# Nanobody design against a ricin B lectin domain-containing protein

The target was a ricin B lectin domain-containing protein from Cerrena zonata, and the sequence used may represent one domain of it. The site spanned several strands and neighbouring loops, mixing aromatic and aliphatic side chains with polar groups and accessible backbone.

Target sequence: MIGKLILQVALITASAYTAVARPTLPVPISGTYRILNIGSGLFLDDLESEQTMGAPVVVRALNRPLTLNQEWNLVVFNGQFSTLQSVSSFINTDGATGVILNPSGAAALSLTSAPSGIFICALSSAVGCLTSPLTSAAPVTFAPLAGGLDQTWSFELVG

Starting binder, a 119-residue nanobody (VHH): QVKLQESGGGLVQPGGSLRLSCASSVPLFSLNTLGWYRQAPGKQRELVAGILPSGRLIYADSVKGRFTISRDDAKNTVFLQMNSLTTEDTAVYYCNANGPVGLRLVGYWGQGTQVTVSS

This is the structural model for those sequences.
């Protein structure tokens, strides 16, 4: 009993020490965020604050000055699923085949810890996880979870 | 299920004011984001003003300083005060909110109220 507790404490401290960015941080709570892809260095973006059904969500470099189309309202429901909504348009993300804007509703998402950030996956495992391209203004997609940095996201609180 | 009903639209001269109301059939705290959109003839619908769950207010650049969004939780009502109206503000105005249904977030829309700014 005591030996297991000491070992668990040592593992916890070793993990915290080796993780400068704290890769096992808790999944984010409801709030407003800028959402950075660790692999691409690009931010989730509602290109031109588009409100058309089916318009793709993209990634782009952080705008200077800062803009609302790179801010996202995360809503966590009962700890079981989450949704993302563009702050600039109040349109939610949706997608069984791609990440799109949908004014009528939102796809349920599952946020889970990754080694250096958060995986953003559709609630249905068959759809996959949000995956960044490397090219600015290119659409994000859902792809099978492979655990790479292109599927690893950082949620930077706006306020 | 959740019903949103707009009122307060009408005909107004340039420089005039109108106050739109959106009555909700459920308490506003059970909804997530609350917003006003508008759609002018031949244009795409656009967000005019919104309230985030944090209470932060969002305005389209074209209406900042002229329009004010507010809520009255006791009356389950969202308001849009529109001042210094121009012909460019002519549109159908829609109330919108989102709320959970099962494992989905569902968007609810009112039927719309016409605002016409004309001399």
């Amino acid at each position: 009993m005591i030996g297991k507790l000491i070992l668990q404490v040592a593992l916890i401290t070793a993990s915290a020490y080796t993780a400068v960015a704290r890769p096992t941080l808790p999944v984010p709570i409801s709030g407003t965020y800028r959402i950075l892809n660790i692999g691409s260095g690009l931010f989730l973006d509602d290109l031109e604050s588009e409100q058309t059904m089916g318009a793709p969500v993209v990634v782009r470099a952080l705008n200077r000055p800062l803009t609302l189309n790179q801010e996202w309202n995360l809503v966590v429901f009962n700890g079981q699923f989450s949704t993302l909504q563009s702050v600039s348009s109040f349109i939610n993300t949706d997608g069984a085949t791609g990440v799109i804007l949908n004014p009528s509703g939102a796809a349920a998402l599952s946020l889970t810890s990754a080694p250096s950030g958060i995986f953003i996956c559709a609630l249905s495992s068959a759809v996959g996880c949000l995956t960044s391209p490397l090219t600015s203004a290119a659409p994000v997609t859902f792809a099978p979870l492979a655990g790479g940095l292109d599927q690893t996201w950082s949620f930077e609180l706006v306020g | 299920q959740v019903k949103l009903q707009e009122s307060g639209g009408g005909l107004v001269q340039p420089g005039g004011s109108l106050r739109l109301s959106c009555a909700s059939s459920v308490p506003l705290f059970s909804l997530n984001t609350l917003g006003w959109y508008r759609q002018a003839p031949g244009k795409q619908r656009e967000l005019v003003a919104g309230i985030l769950p944090s209470g932060r207010l969002i305005y389209a650049d074209s209406v900042k300083g002229r329009f004010t969004i507010s809520r009255d939780d006791a009356k389950n009502t969202v308001f849009l005060q529109m001042n210094s109206l121009t012909t460019e503000d002519t549109a159908v105005y829609y109330c919108n909110a989102n709320g959970p249904v099962g494992l989905r977030l569902v968007g609810y829309w009112g039927q719309g109220t016409q605002v016409t700014v004309s001399s």

Residues were numbered sequentially along each chain, not by an antibody scheme. All structures and mutation effects came from computation, and none was measured experimentally.

At the start, binder Thr33, Leu47 and Leu52 gathered around target Phe90, and binder Arg56 formed a salt bridge with target Glu71. The binder's CDR3 lay against target Phe77, Phe81 and Thr83 and paired its backbone with target Ser104 and Ala106. Each trial was made from, and compared with, the best design so far, called the working design.

1. Leu34Pro, in CDR1, made the nanobody more likely to bind, by the model, and was carried forward. Both leucine and proline only grazed target Phe90, and binder Asn32 lost its hydrogen bond to target Asn73, so the contacts did not explain the gain. Proline restricts the backbone and may have helped to position the adjacent binder Thr33.

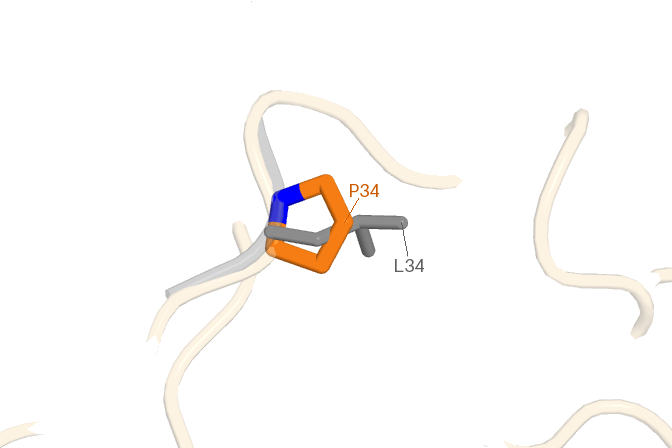
Leu34Pro is shown with the old side chain gray and the new one orange; target residues, blue in close-ups, are here too distant to be drawn. Each close-up shows one of several predicted models, with close polar atoms joined by dashes; some don't hold up in repeat predictions, and the text doesn't count them.

2. Thr33Ile in CDR1, with Pro100Phe and Leu105Phe in CDR3, left binding far less likely in the model, and the set was dropped. Binder Thr33 had hydrogen-bonded to target Gln85, binder Pro100 had rested on target Phe77, and binder Leu105 had met target Phe77 and Thr83. The mutant could not be placed reliably on the target. Isoleucine lacks threonine's hydroxyl, and two new rings may have crowded one patch, but these effects could not be separated.

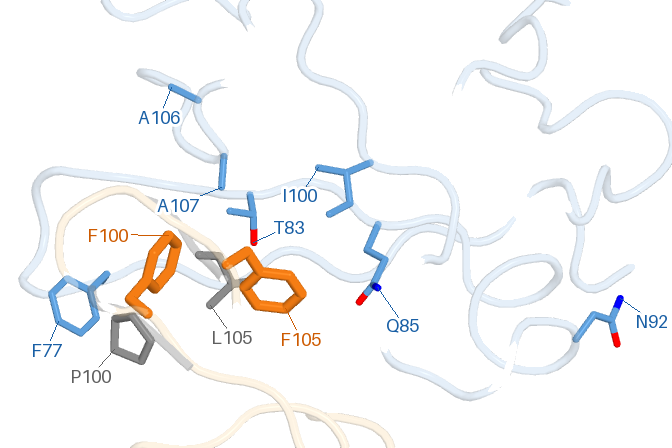
Leu105Phe and Pro100Phe are shown with target residues including Phe77, Thr83 and Ala106.

3. With Thr33Asp alone, the model rated the design far less likely to bind, so threonine stayed. Besides its hydrogen bond, the threonine had fitted against target Gln85 and Phe90; aspartate gave no dependable arrangement of the complex. A plausible reading was that a charged group, which is costly to strip of water, suited this partly aromatic spot much less than a hydroxyl and a methyl did.

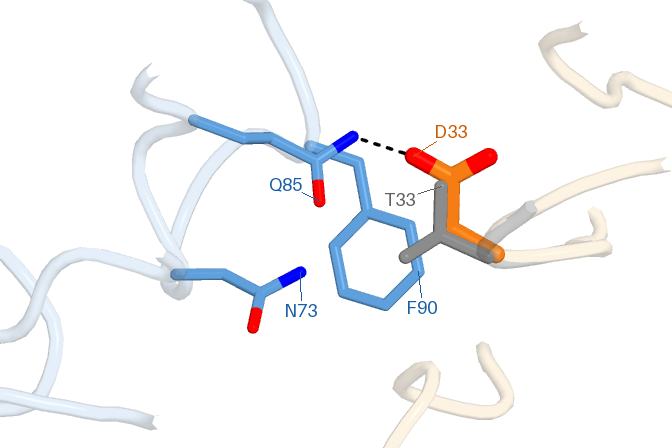
Thr33Asp is shown with target Asn73, Gln85 and Phe90.

4. Gly50Ala, in CDR2, sharply lowered the predicted likelihood of binding and was discarded. The glycine had made only glancing contact with target Phe90, and the alanine version had no well-defined position on the target. Even one methyl group may have been too much where the binder closed around that ring, or the backbone may have needed glycine's freedom.

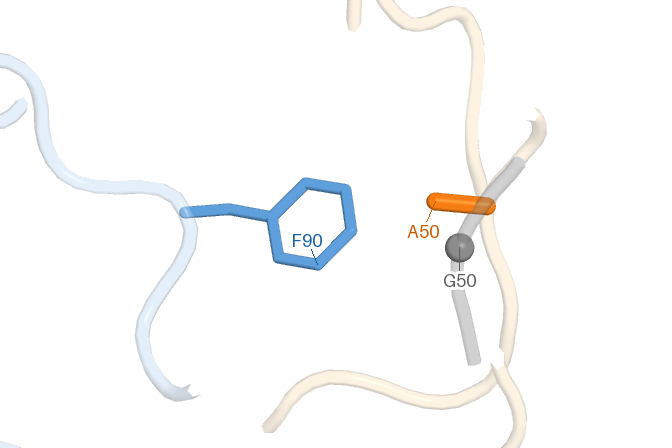
Gly50Ala is shown beside target Phe90.

5. After Gly107Thr, in CDR3, the model found the nanobody more likely to bind, and the mutation joined Pro34 in the working design. Threonine kept glycine's backbone hydrogen bond with target Ser104 and also leaned against that residue. It added hydrogen bonds to target Asn92 and the backbone of target Gly105. A small polar side chain thus appeared to fill available space without disturbing the backbone pairing.

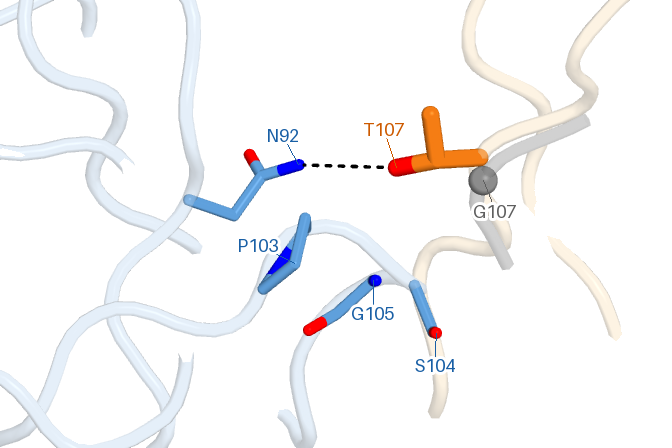
Gly107Thr is shown with target Asn92, Pro103, Ser104 and Gly105.

6. Leu105Arg, in CDR3, produced a design far less likely to bind, by the model, and was not kept. In the working design, the leucine sat against target Thr83 while its backbone paired with target Ala106. No trustworthy complex emerged with arginine. Its charge was probably a poor match for a largely nonpolar patch bordered by target Val75 and Phe77.

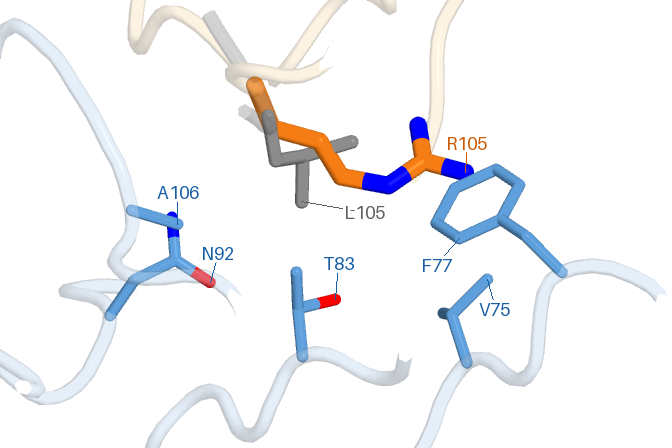
Leu105Arg is shown with target Val75, Phe77, Thr83, Asn92 and Ala106.

7. Asn32Asp in CDR1 was combined with Leu105Phe and Val106Gly in CDR3, and predicted binding became much less likely. None was retained. Binder Asn32 had only brushed target Val75, as binder Val106 had target Ser104 and Gly105, whereas binder Leu105 had firmer contacts with target Thr83 and Ala106. The new contacts were too uncertain to read. The added charge, the bulky ring or a loop loosened by glycine could each have contributed.

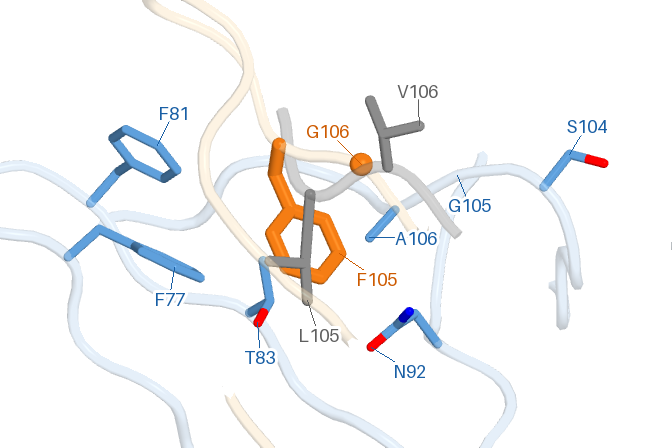
Leu105Phe and Val106Gly are shown with target residues including Phe77, Thr83, Ser104 and Gly105.

8. Leu52Pro in CDR2, together with Asn98Leu and Leu105Tyr in CDR3, made binding far less likely according to the model, leaving the working design unchanged. Binder Leu52 had covered target Asn73, Val87 and Phe90, and binder Asn98 had hydrogen-bonded to target Asn92. The model could not settle on a placement for the mutant. Proline offered less reach, leucine had no side-chain hydrogen-bonding group, and tyrosine may have been too broad beside target Thr83, but no single cause was isolated.

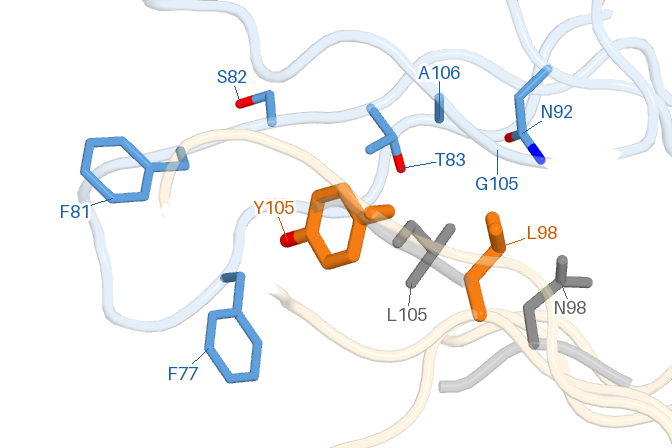
Leu105Tyr and Asn98Leu are shown with target residues including Phe77, Phe81, Thr83 and Asn92.

9. Gly99Lys, Val101Ser and Leu105Met, all in CDR3, made the design far more likely to bind, by the model, and all three entered the working design. Binder positions 99 and 101 had no consistent target contact before or after. Methionine preserved the contact with target Thr83 and the backbone pairing with target Ala106, and also reached target Val75 and Phe77. Binder Arg104 now settled against target Ala106. A flexible, unbranched nonpolar chain plausibly fitted this patch better than leucine, although the other two mutations might have helped by shaping the loop.

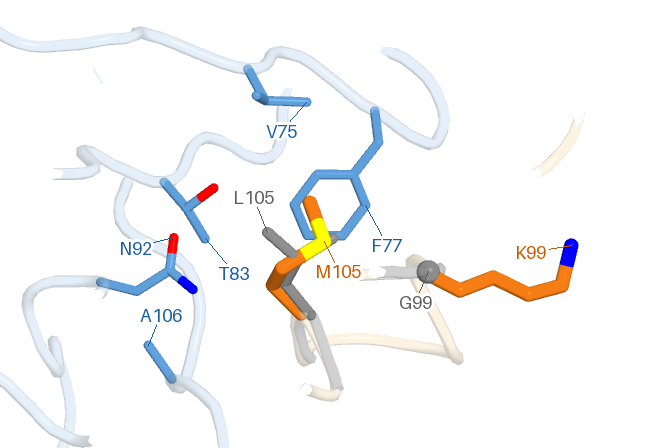
Leu105Met and Gly99Lys are shown with target Val75, Phe77, Thr83, Asn92 and Ala106.

10. Pro34Arg, in CDR1, reduced the modelled likelihood of binding, and proline was retained. Arginine, like proline, scarcely reached target Phe90. Elsewhere, binder Asn32 regained its hydrogen bond to target Asn73 and its contact with target Val75, and binder Thr107 met target Pro103, while binder Leu52 lost its contact with target Val87. That loss, or the loss of proline's rigidity, may have outweighed the additions, but the contacts gave no clear answer.

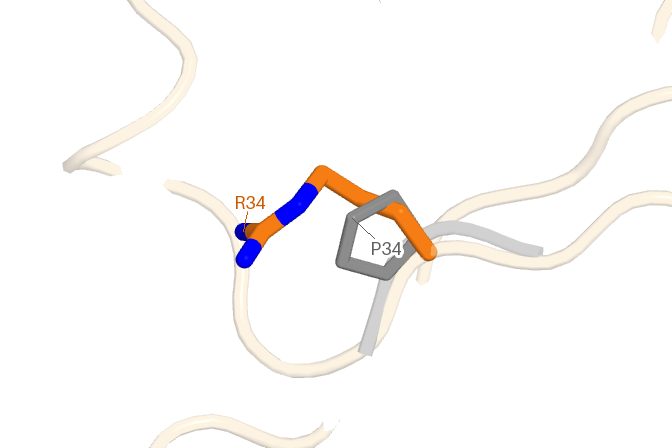
Pro34Arg is shown with no target residue near enough to be drawn.

11. Thr33Asn, Ile58Tyr and Gly102Ser, one in each CDR, gave a nanobody that the model judged far less likely to bind, and they were set aside. Binder Thr33 had engaged target Gln85 and Phe90, binder Ile58 had nestled against target Leu68, Val87 and Phe90, and the backbone of binder Gly102 had hydrogen-bonded to target Asn78. No reliable structure of the mutant complex was obtained. Altering two neighbours of target Phe90 was a plausible cause, though a role for the serine could not be excluded.

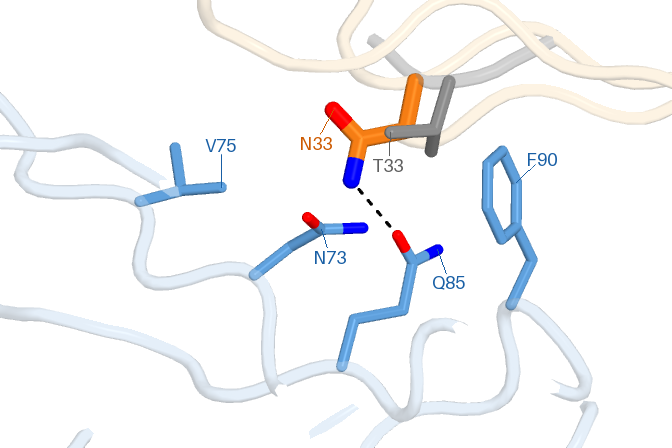
Thr33Asn is shown with target Asn73, Val75, Gln85 and Phe90.

12. With Thr107Phe, in CDR3, the computed likelihood of binding fell steeply, and threonine remained. The threonine had by now kept only its contact and backbone hydrogen bond with target Ser104. Phenylalanine spread over target Asn92, Pro103, Ser104 and Gly105 but lost that bond. Hydrogen bonds from binder Tyr37 to the backbone of target Phe90 and from binder Asn98 to target Asn92 also disappeared. The ring seemed to gain its contacts by pushing polar partners out of alignment.

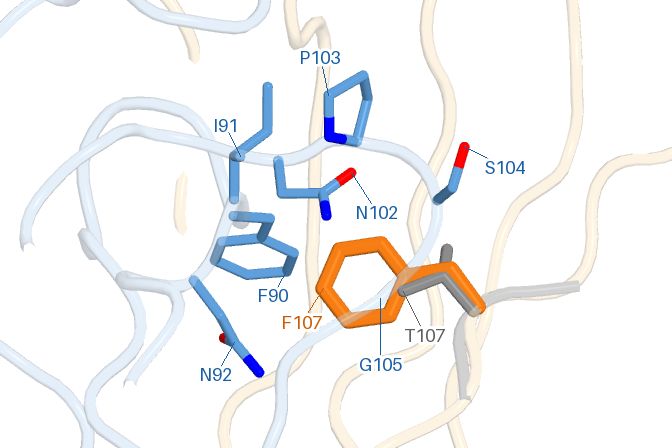
Thr107Phe is shown with target residues including Phe90, Asn92, Pro103, Ser104 and Gly105.

13. Gly102Ala, in CDR3, left the design about as likely to bind, by the model, and the working design kept glycine. Both residues hydrogen-bonded to target Asn78 through their backbone. Because that interaction needed no side chain, the methyl group was apparently tolerated without adding anything useful.

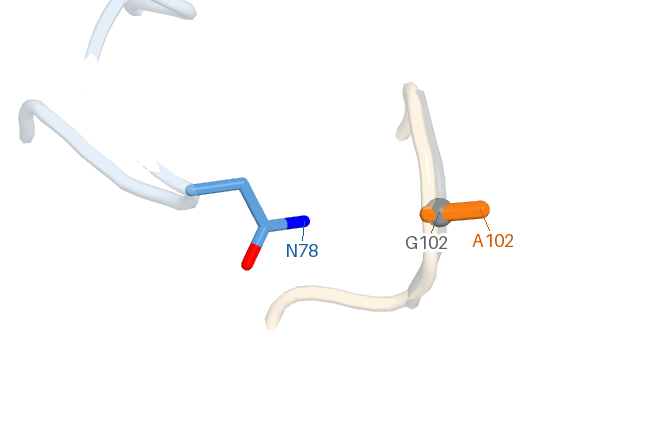
Gly102Ala is shown beside target Asn78.

14. Arg104Lys, also in CDR3, made little difference to the predicted likelihood of binding and was not adopted. Arginine had lain against target Ala106, whereas lysine only skimmed target Phe77, Ala106, Ala107 and Ala108. Binder Thr107 gained a contact with target Pro103. Either long, positively charged side chain seemed adequate, suggesting that arginine's particular contact was not essential.

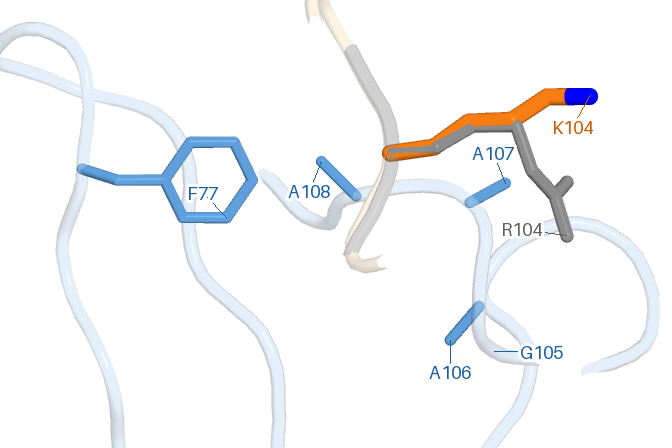
Arg104Lys is shown with target Phe77, Gly105, Ala106, Ala107 and Ala108.

15. Thr33Pro in CDR1, with Leu103Met and Thr107Asp in CDR3, made the nanobody much less likely to bind in the model, and the set was rejected. Binder Leu103 had pressed against target Phe81 and Leu123 and paired its backbone with target Ala108, while binder Thr33 and Thr107 had hydrogen-bonded to target Gln85 and Ser104, respectively. The mutant's position on the target was uncertain. Proline removed a hydroxyl, aspartate brought charge beside the target's backbone, and methionine changed a nonpolar shape, but their individual costs were unknown.

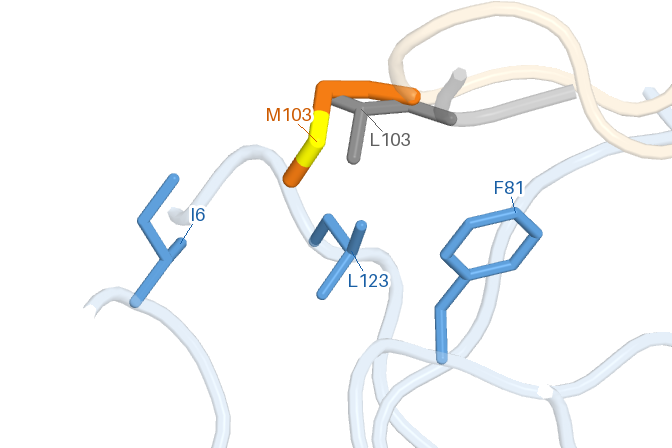
Leu103Met is shown with target Ile6, Phe81 and Leu123.

The best design overall came from trial 9 and carried Leu34Pro, Gly99Lys, Val101Ser, Leu105Met and Gly107Thr. By the model, it was far more likely to bind than the starting nanobody, and its interface was predicted with confidence.

Final sequence: QVKLQESGGGLVQPGGSLRLSCASSVPLFSLNTPGWYRQAPGKQRELVAGILPSGRLIYADSVKGRFTISRDDAKNTVFLQMNSLTTEDTAVYYCNANKPSGLRMVTYWGQGTQVTVSS

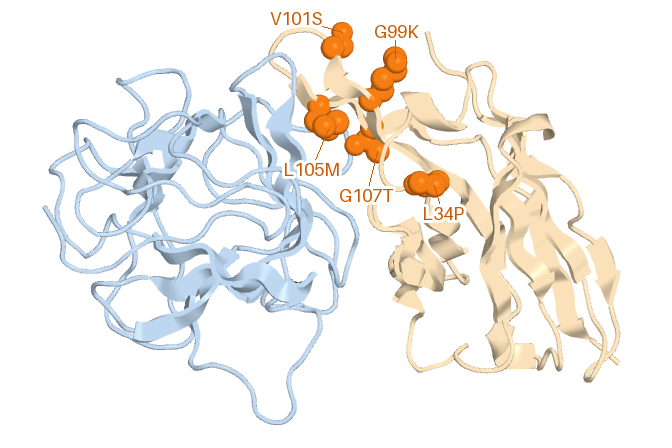
The whole final complex is shown with the target pale blue, the binder pale orange and the side chains that differ from the start as orange spheres.

Against this target, the predictions favored a close fit around target Phe90, built from nonpolar binder Leu47, Leu52 and Ile58, glycine at binder position 50, and binder Thr33 hydrogen-bonding to target Gln85. Proline was preferred to leucine or arginine at binder position 34. Polar links ran from binder Tyr37 to the backbone of target Ser89 and Phe90, from binder Arg56 to target Glu71, and from binder Asn98 to target Asn92, though none was tested alone.

In CDR3, the predictions favored backbone pairing of binder residues 103, 105 and 107 with target Ala108, Ala106 and Ser104, respectively. The preferred side chains there were a nonpolar leucine at 103, a flexible methionine at 105 (introduced together with binder Lys99 and Ser101) and a small polar threonine at 107. Binder positions 102 and 104 tolerated conservative changes. The clearest things to avoid in the binder, by the model, were negative charge at 33, positive charge at 105, even a methyl at 50 and a large ring at 107. Aromatic residues at 105 also fared poorly, but were tried only alongside other mutations.